Antibody Fv design against carboxypeptidase regulatory-like domain-containing protein

The target was a carboxypeptidase regulatory-like domain-containing protein from Planctomycetia: MRSRCCRPRAASLGLVFGVLLFSGCGGTLDNTTHVSGTVTFDGKPLPAGMIVFEPDPAKGNRGQQGHADIKDGRFDTRSSGKGVAIGPQVVRITGGDGANPEPFTPFGKLLFEEHTVRLDVSKEPSAFQLDVPSPKHKKK

The starting Fv, numbered sequentially along each chain (H: heavy, L: light; target residues unprefixed): VH: EVKLHQSGAELVNPGASVKISCKAPGYYSNNNYMEWVKQRPGHGLEWIGEIDTITGATNYNEKFKDKATFTADTSSNTAYMQLSSLTSDDSAVYYCAKSRFEYWGQGTTVTVSS VL: DIELTQSPSSMYASLGERVTITCKASQDLIFWLNWFQQKPGKSPKTLIYHAEKLLDGVPSRFSGSGSGQDYSLIISSLEFEDMGIYYCLQDYKKPFTFGGGTKLELK

This is the structural model for those sequences.
């Protein structure tokens, strides 16, 4: 049974600091936090998708991988119950039109190839505003 | 329950070609791709590739790009896989699958005589 | 190509036993990992999709878990009809790839 020393706060900032702070607690340390935010595609809320926060191994980060479903352009990792490791992240976003979801295509028709962005998750609660740019290539 | 129906078993000579069919029901789906999978004893399962049965767009596993050719007949909801220049290594059970891998066909056994 | 390594390759288990089968990937699958059952002479039957979601009509004794590179299929209480071969499959990146299989036999 692990105690968590880091707790998300109400998100009010769209910025993330890359500050790595280690705080010792008398019990088990948990270097994770929860994150939330919005995701847009082509200027509109992404109807359905998933966002995954992978600790960036190229930057020496390790730890728990966090994730959340995106619904109507919003996500919150509290909904999955799995927090995100603090520090540099490779964030992967998958998204679709949300129409007629099926088991292997739970987001409907995909709107873009997987989008990757790098960002930093700080100990303090964070909210992100993320935008997936429209593809410039022919649709398939 | 969605059922995929594949053509029957084939016994063929080395160097020949074979064409396997897979008929799907006419359900609306967000994913129009038909998947093709090879199964050999001792070699497990291998994804051959896929065809969008509406547009004809294909994606091949590089291993099979010179072996398999996909076509589709939208009016009959039927996908086809042609295997060419057959060798004993092509002896296998071949499956189609739809909605990615939610539904599987019954399999088509191809036996290449030695 | 993403390589999937299943463990064990075969096992014996008793009725009512809890069975765990593992699948290790050569890279992060981001939960795009699926589990299939194949009985002798039959086509594969999907059990679990997206790492942990149960397909409709699959008994609730089956469950999936995992993340990153490490995933598991669990049968909470083995039944006679559960004998067969179990495969994992990643549909994260093409080419889609399968694990080598785990043969489950009654002890």
């Amino acid at each position: 049974m692990r105690s968590r020393c880091c707790r998300p706060r109400a998100a009010s900032l769209g910025l993330v600091f890359g500050v790595l702070l280690f705080s010792g607690c008398g019990g088990t340390l948990d270097n994770t936090t929860h994150v939330s935010g919005t995701v847009t595609f082509d200027g509109k809320p992404l109807p359905a998708g998933m966002i995954v926060f992978e600790p960036d191994p190229a930057k020496g980060n390790r730890g728990q991988q966090g994730h959340a479903d995106i619904k109507d352009g919003r996500f919150d990792t509290r909904s999955s119950g799995k927090g995100v490791a603090i520090g540099p992240q490779v964030v992967r976003i998958t998204g679709g039109d949300g129409a007629n979801p099926e088991p292997f295509t739970p987001f409907g028709k995909l709107l873009f190839e997987e989008h990757t962005v790098r960002l930093d998750v700080s100990k303090e609660p964070s909210a992100f505003q993320l935008d997936v740019p429209s593809p410039k290539h022919k649709k398939k | 329950e969605v059922k995929l129906h594949q053509s029957g078993a084939e016994l063929v000579n080395p160097g020949a070609s074979v064409k396997i069919s897979c008929k799907a029901p006419g359900y609306y789906s967000n994913n129009n791709y038909m998947e093709w999978v090879k199964q050999r004893p001792g070699h497990g399962l291998e994804w051959i590739g896929e065809i969008d049965t509406i547009t004809g767009a294909t994606n091949y596993n590089e291993k099979f790009k010179d072996k398999a050719t996909f076509t589709a007949d939208t009016s009959s909801n039927t996908a086809y896989m042609q295997l060419s220049s057959l060798t004993s290594d092509d002896s296998a059970v071949y499956y189609c699958a739809k909605s990615r891998f939610e539904y599987w066909g019954q399999g088509t056994t191809v036996t290449v005589s030695s | 190509d993403i390589e999937l390594t299943q463990s064990p390759s075969s096992m014996y288990a008793s009725l009512g036993e809890r069975v765990t089968i593992t699948c290790k990937a050569s890279q992060d699958l981001i939960f795009w990992l699926n589990w299939f059952q194949q009985k002798p002479g039959k086509s594969p039957k999907t059990l679990i999709y997206h790492a942990e979601k149960l397909l409709d009509g699959v008994p609730s004794r089956f469950s999936g878990s995992g993340s990153g590179q490490d995933y598991s299929l669990i049968i909470s209480s083995l039944e006679f009809e559960d004998m067969g071969i179990y495969y994992c499959l990643q549909d994260y990146k093409k080419p889609f790839t399968f694990g080598g299989g785990t043969k489950l036999e009654l002890k």

All structures and outcomes here were predicted by a model, not measured.

With H:p.Asn30Leu, H:p.Arg100Lys, H:p.Phe101Val and L:p.Tyr92Gln in trial 1, predicted binding weakened greatly. In the starting parent, H:Asn30 hydrogen-bonded to the backbone of Ala99 and Asn100, which a leucine side chain cannot do. H:Arg100 and H:Phe101 lay against Phe104, and L:Tyr92 bonded to Glu114. The variant could not be placed reliably, leaving its contacts unknown.

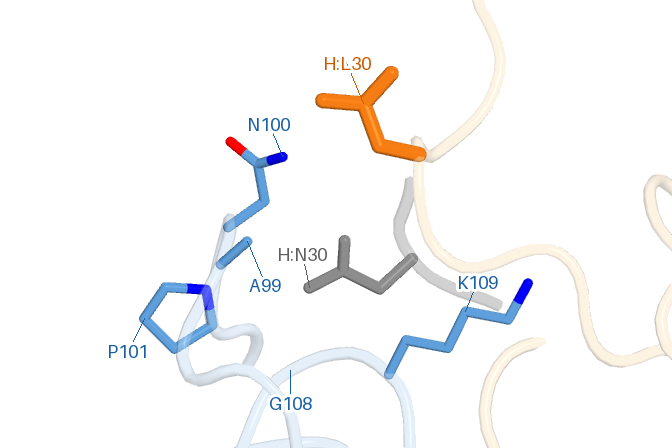
H:p.Asn30Leu near Ala99, Asn100 and Gly108, with the old side chain gray, the new one orange and target residues blue. Here and below, any dashes link polar atoms that lie close in one sampled model; the text follows the consensus of the predictions, so the two can differ.

Trial 2 tested H:p.Phe101Trp, L:p.Asn34Val and L:p.Leu55Gln against the target: a large loss in predicted affinity. The first two positions had touched Phe104 and the third Pro103. No dependable structure emerged, but altered size and polarity may have spoiled the fit around this hydrophobic pair.

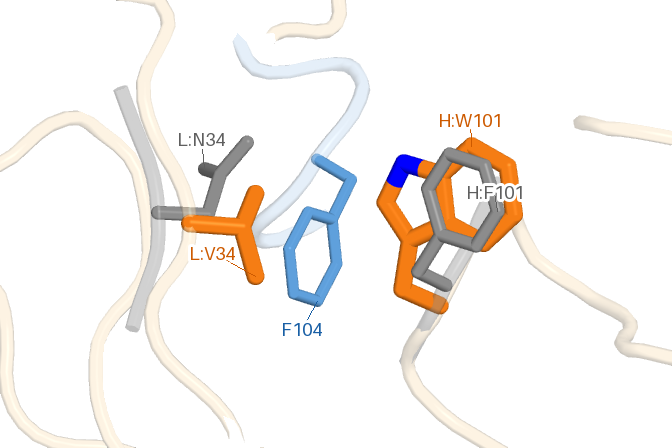
H:p.Phe101Trp and L:p.Asn34Val beside Phe104.

Trial 3 modified the binder through H:p.Ile54Glu, H:p.Ser99Leu and H:p.Arg100Gly, and its computed affinity rose. None of the new residues made a firm contact, and glycine gave up arginine's packing against Phe104. H:Glu102 no longer sat near the target's Glu102, so reduced repulsion may have helped. This variant became the parent.

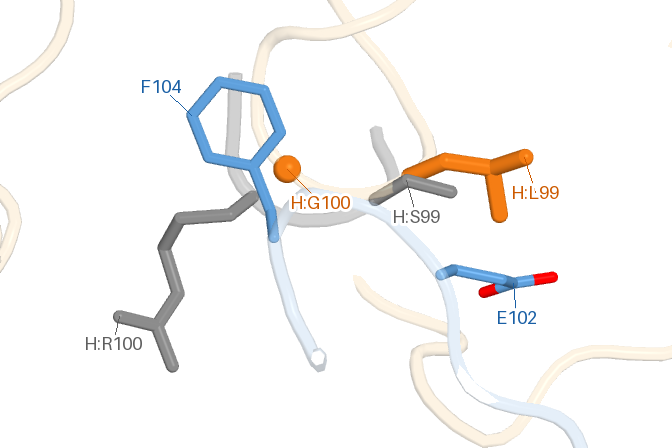
H:p.Ser99Leu and H:p.Arg100Gly with the target's Glu102 and Phe104.

With L:p.Phe31Asn in trial 4, modelled binding improved. Phenylalanine had rested against Met50, Val52 and His67, whereas asparagine had no lasting partner. The binder shifted: H:Glu54 formed a salt bridge with Lys109, and L:Asp28 left the like-charged target Glu54 and gained a backbone hydrogen bond with Gln65. Removing the ring probably allowed better seating overall. The change was kept.

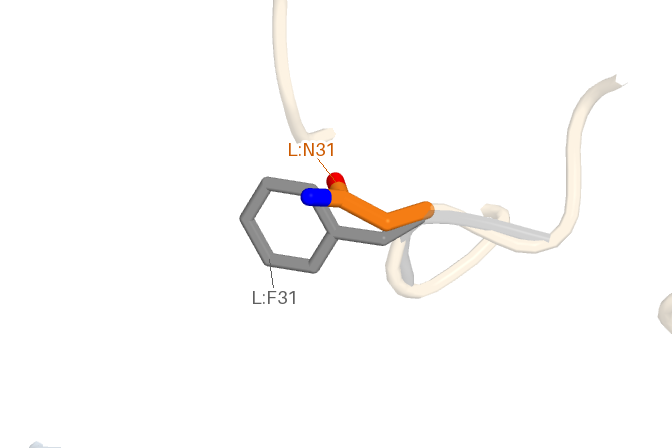
L:p.Phe31Asn, with the old binder overlaid on the new pose.

Trial 5 combined H:p.Asn30Arg, L:p.Tyr49Leu and L:p.Tyr92Ser: a steep loss in predicted affinity. The binding geometry was uncertain. Arginine may have been too long for H:Asn30's bonds to the target backbone. The other changes removed one ring from Pro103 and Phe104, and another that now touched Val52 and hydrogen-bonded to Glu54, Gln65 and Arg92.

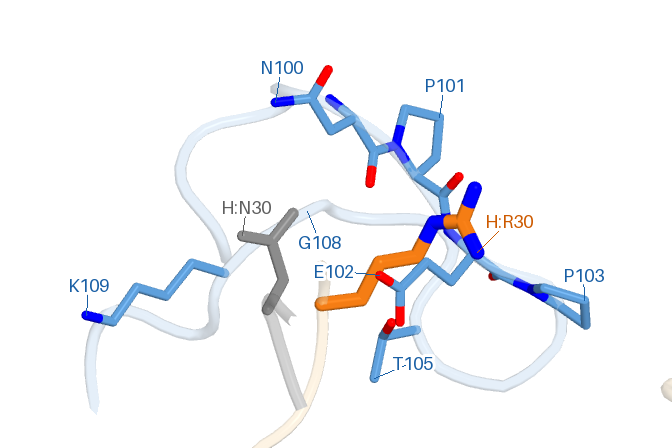
H:p.Asn30Arg overlaid on the parent's pose, near Asn100, Gly108 and Lys109.

Trial 6 altered the binder through L:p.Lys93Arg, and its expected affinity held about steady. Both cations formed a salt bridge with the target's Glu54 and lay against the like-charged Arg92, so arginine apparently added nothing. Lysine stayed.

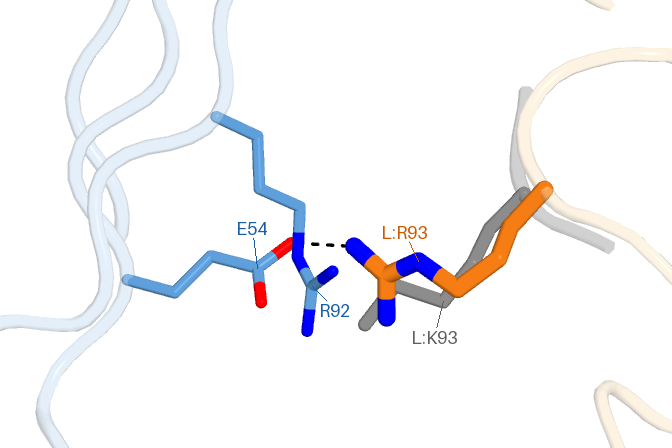
L:p.Lys93Arg with the target's Glu54 and Arg92.

With H:p.Glu54Tyr, H:p.Phe101Leu and L:p.Asp28Ser in trial 7, predicted binding weakened sharply. Salt bridges to Lys109 and Lys82 disappeared with the two acids, and H:Leu101 met the target's Glu102 instead of Phe104. The binder moved, and new contacts, including a hydrogen bond from L:Ser28 to Glu54 and a salt bridge from L:Lys53 to Asp69, seemingly failed to compensate.

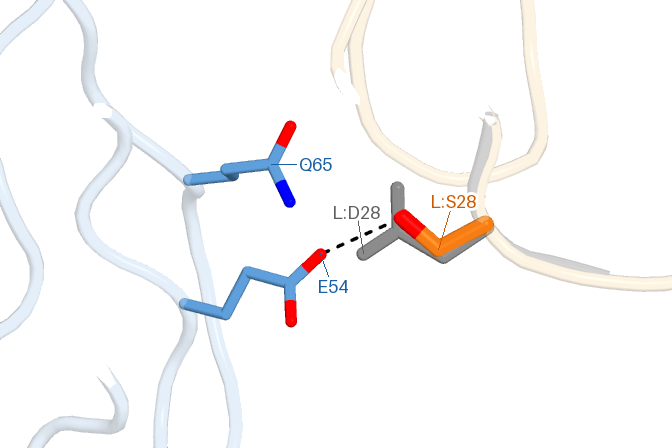
L:p.Asp28Ser near the target's Glu54 and Gln65, with the old binder overlaid on the new pose.

Trial 8 tested H:p.Asn30Arg, H:p.Asn31His, L:p.Ile30Gln and L:p.Tyr49Leu: a large loss in computed affinity. Besides repeating two changes from trial 5, it enlarged the residue against Thr105 and put a polar amide where isoleucine had met Val52 and His67. Without a trustworthy structure, the cause remained open.

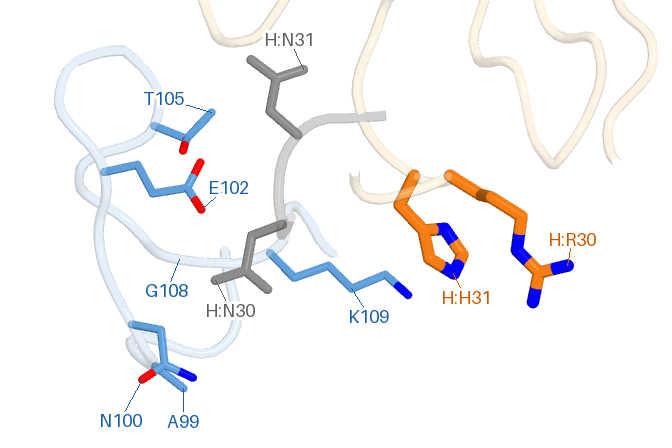
H:p.Asn30Arg and H:p.Asn31His on the parent's pose, near Asn100, Thr105 and Lys109.

Trial 9 modified the binder through H:p.Asn59Asp, and its predicted affinity fell. Asparagine had only grazed Glu113, and aspartate held no contact, suggesting repulsion between the acids. Farther away, L:Asp28 lost its backbone bond with Gln65, and L:Tyr92 came off Val52.

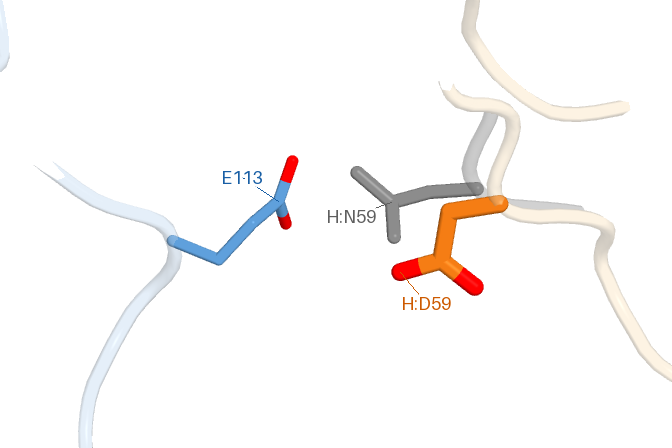
H:p.Asn59Asp with Glu113.

With H:p.Ser29His, H:p.Tyr33His and L:p.Ile30Ser in trial 10, modelled binding weakened greatly. H:Ser29 had made little contact, but H:Tyr33 had hydrogen-bonded to Glu113, and L:Ile30 had covered Val52 and His67. Their shorter replacements may have fallen out of reach, although the complex was too uncertain to tell.

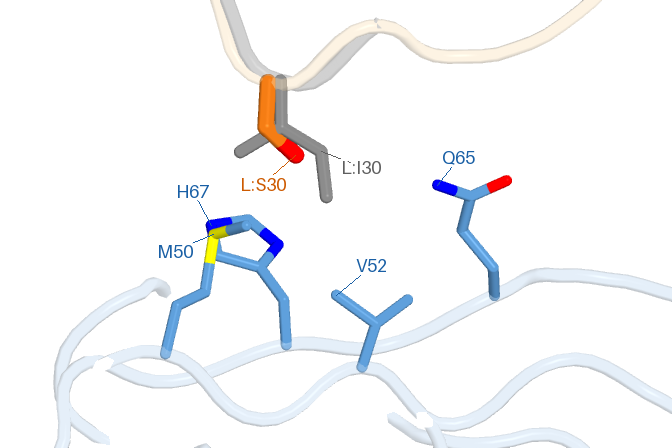
L:p.Ile30Ser on the parent's pose, near Met50, Val52 and His67.

Trial 11 combined H:p.Ser29Tyr, H:p.Ala57Thr, L:p.Trp32Tyr and L:p.Tyr92Phe: a gain in predicted affinity. H:Tyr29 lay against Lys109 and made a backbone hydrogen bond to it, while H:Thr57 reached Glu113. L:Tyr32 kept Met50 but released Pro106 and Phe107. L:Phe92 lost the hydroxyl's hydrogen bonds, yet nestled against Val52, Gln65 and Arg92 and kept its backbone bond to Arg92. H:Asn30 traded its bond to Ala99 for bonds to Thr105 and the backbone of Lys109 and Leu110. A closer grip on that loop plausibly helped, though no change was isolated. All four entered the parent.

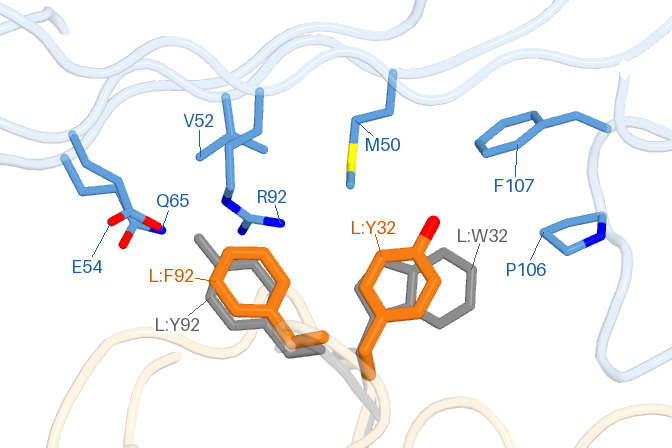
L:p.Tyr92Phe and L:p.Trp32Tyr with Met50, Val52, Gln65, Arg92, Pro106 and Phe107.

Trial 12 altered the binder through H:p.Tyr33Phe, L:p.Ile30Gly, L:p.Asn34Thr and L:p.Leu55Tyr, and its expected affinity fell steeply. These removed the hydroxyl that bonded to Glu113 and the side chain against Met50 and His67, and reshaped the neighbours of Phe104 and Pro103. Any could have mattered, and no reliable arrangement was found.

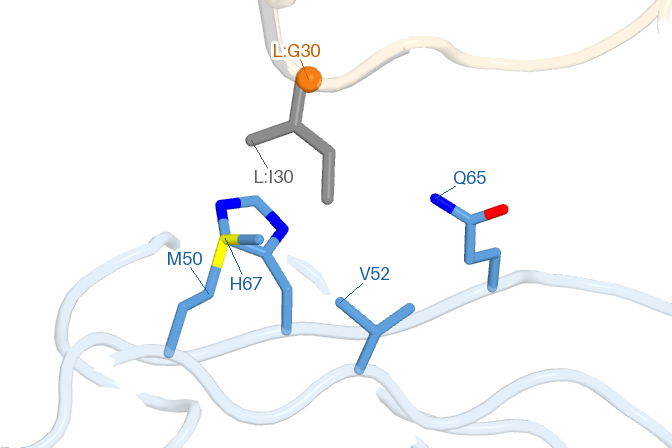
L:p.Ile30Gly on the parent's pose, near Met50, Val52 and His67.

With H:p.Tyr33Val, H:p.Phe101Leu and L:p.Tyr32Ile in trial 13, computed binding weakened. L:Ile32 still touched Met50, but H:Val33 lost Glu113 and H:Leu101 lost Phe104, suggesting that these smaller aliphatic residues lacked the rings' reach. H:Asn30 also lost its bonds to Lys109 and Leu110.

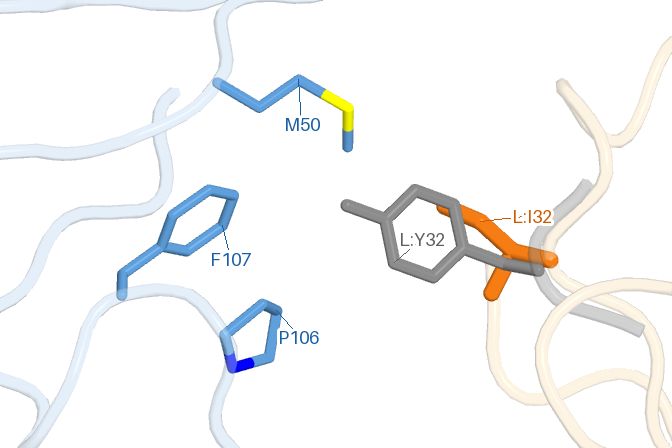
L:p.Tyr32Ile with Met50, Pro106 and Phe107.

Trial 14 tested H:p.Asn30Ile, H:p.Glu54Phe, H:p.Phe101Tyr and L:p.Tyr49Phe: a large loss in predicted affinity. H:Glu54 had by now only brushed Lys109. Likelier causes were the loss of H:Asn30's side-chain hydrogen bonds, or the hydroxyls added and removed beside Phe104, but the variant's placement was unresolved.

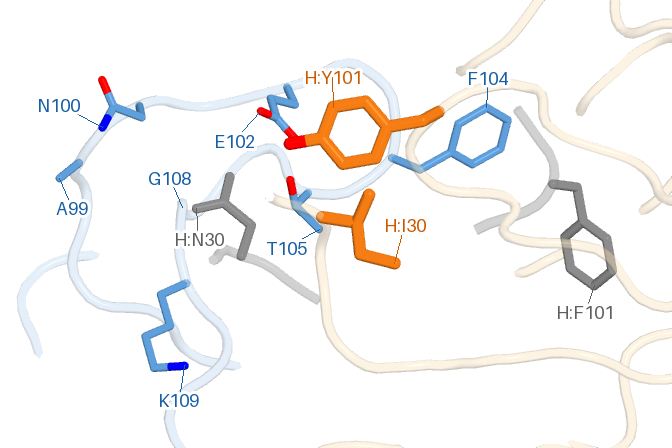
H:p.Asn30Ile and H:p.Phe101Tyr on the parent's pose, near Asn100, Phe104, Thr105 and Lys109.

Trial 15 modified the binder through H:p.Asn31Leu, H:p.Leu99Asp, H:p.Gly100Asp and L:p.Gln27Tyr, and its modelled affinity fell sharply. H:Asn31 had touched Thr105 and Leu110, and L:Gln27 had hydrogen-bonded to Glu54 and Gln65. The new contacts could not be determined, but two acids near the target's Glu102 may have been repelled.

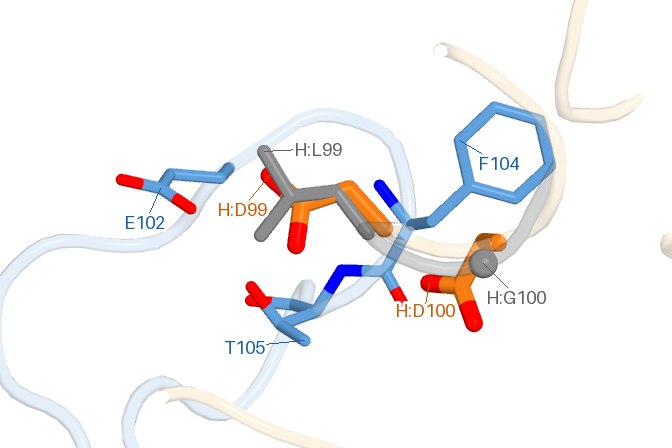
H:p.Gly100Asp and H:p.Leu99Asp on the parent's pose, near the target's Glu102, Phe104 and Thr105.

With L:p.Gln27His, L:p.Asn34Ile and L:p.Tyr49Ile in trial 16, predicted binding weakened greatly. L:His27 lost the bonds to Glu54 and Gln65, and L:Ile34 scarcely reached Phe104, although L:Ile49 still met Pro103 and Phe104. H:Asn30 also released Leu110 and H:Asn31 released Thr105, suggesting a loosening across both chains.

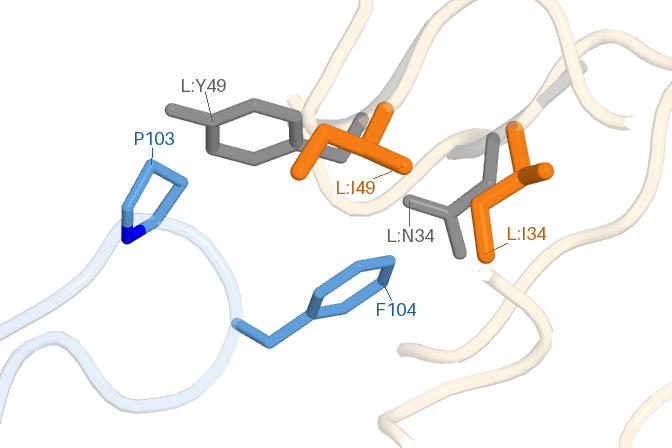
L:p.Tyr49Ile and L:p.Asn34Ile with Pro103 and Phe104.

The best design came from trial 11 and also carried the changes of trials 3 and 4. It was predicted to bind far better than the start, in a confidently modelled complex: VH: EVKLHQSGAELVNPGASVKISCKAPGYYYNNNYMEWVKQRPGHGLEWIGEIDTETGTTNYNEKFKDKATFTADTSSNTAYMQLSSLTSDDSAVYYCAKLGFEYWGQGTTVTVSS VL: DIELTQSPSSMYASLGERVTITCKASQDLINYLNWFQQKPGKSPKTLIYHAEKLLDGVPSRFSGSGSGQDYSLIISSLEFEDMGIYYCLQDFKKPFTFGGGTKLELK

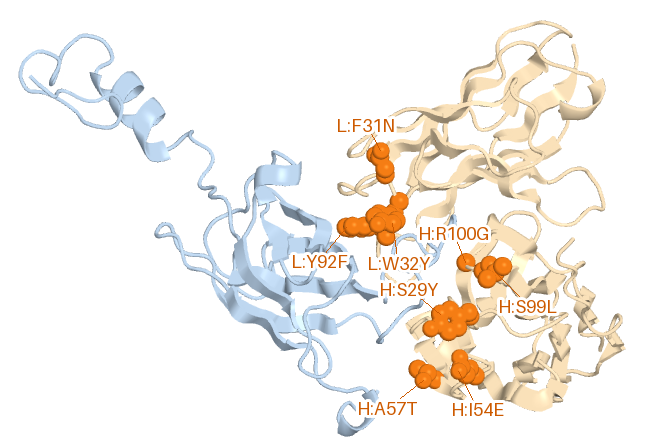
The final complex, with the target pale blue, the binder pale orange and side chains that differ from the start as orange spheres.

The predictions favored holding the target loop from Asn100 to Leu110 in two ways. One was the small hydrogen-bonding amide of H:Asn30, flanked by H:Tyr29 and H:Asn31. The other was a pocket for Pro103 and Phe104, lined by aromatic H:Phe101 and L:Tyr49 with L:Asn34, L:Thr46 and L:Leu55. Elsewhere they favored hydrophobic L:Ile30 against Met50 and His67, a ring at L:92, polar L:Gln27 by Gln65, and complementary charges at L:Asp28 and L:93 for Lys82 and Glu54. Glu113 suited the neutral polar partners H:Tyr33, H:Thr57 and H:Asn59.

They disfavored a bulky ring at L:31, added acid near Glu113 and possibly Glu102, and every variant that replaced H:Asn30, H:Tyr33, H:Phe101, L:Ile30, L:Asn34 or L:Tyr49. Only L:31, L:93 and H:59 were changed alone, so the other preferences were inferred from contacts and grouped changes.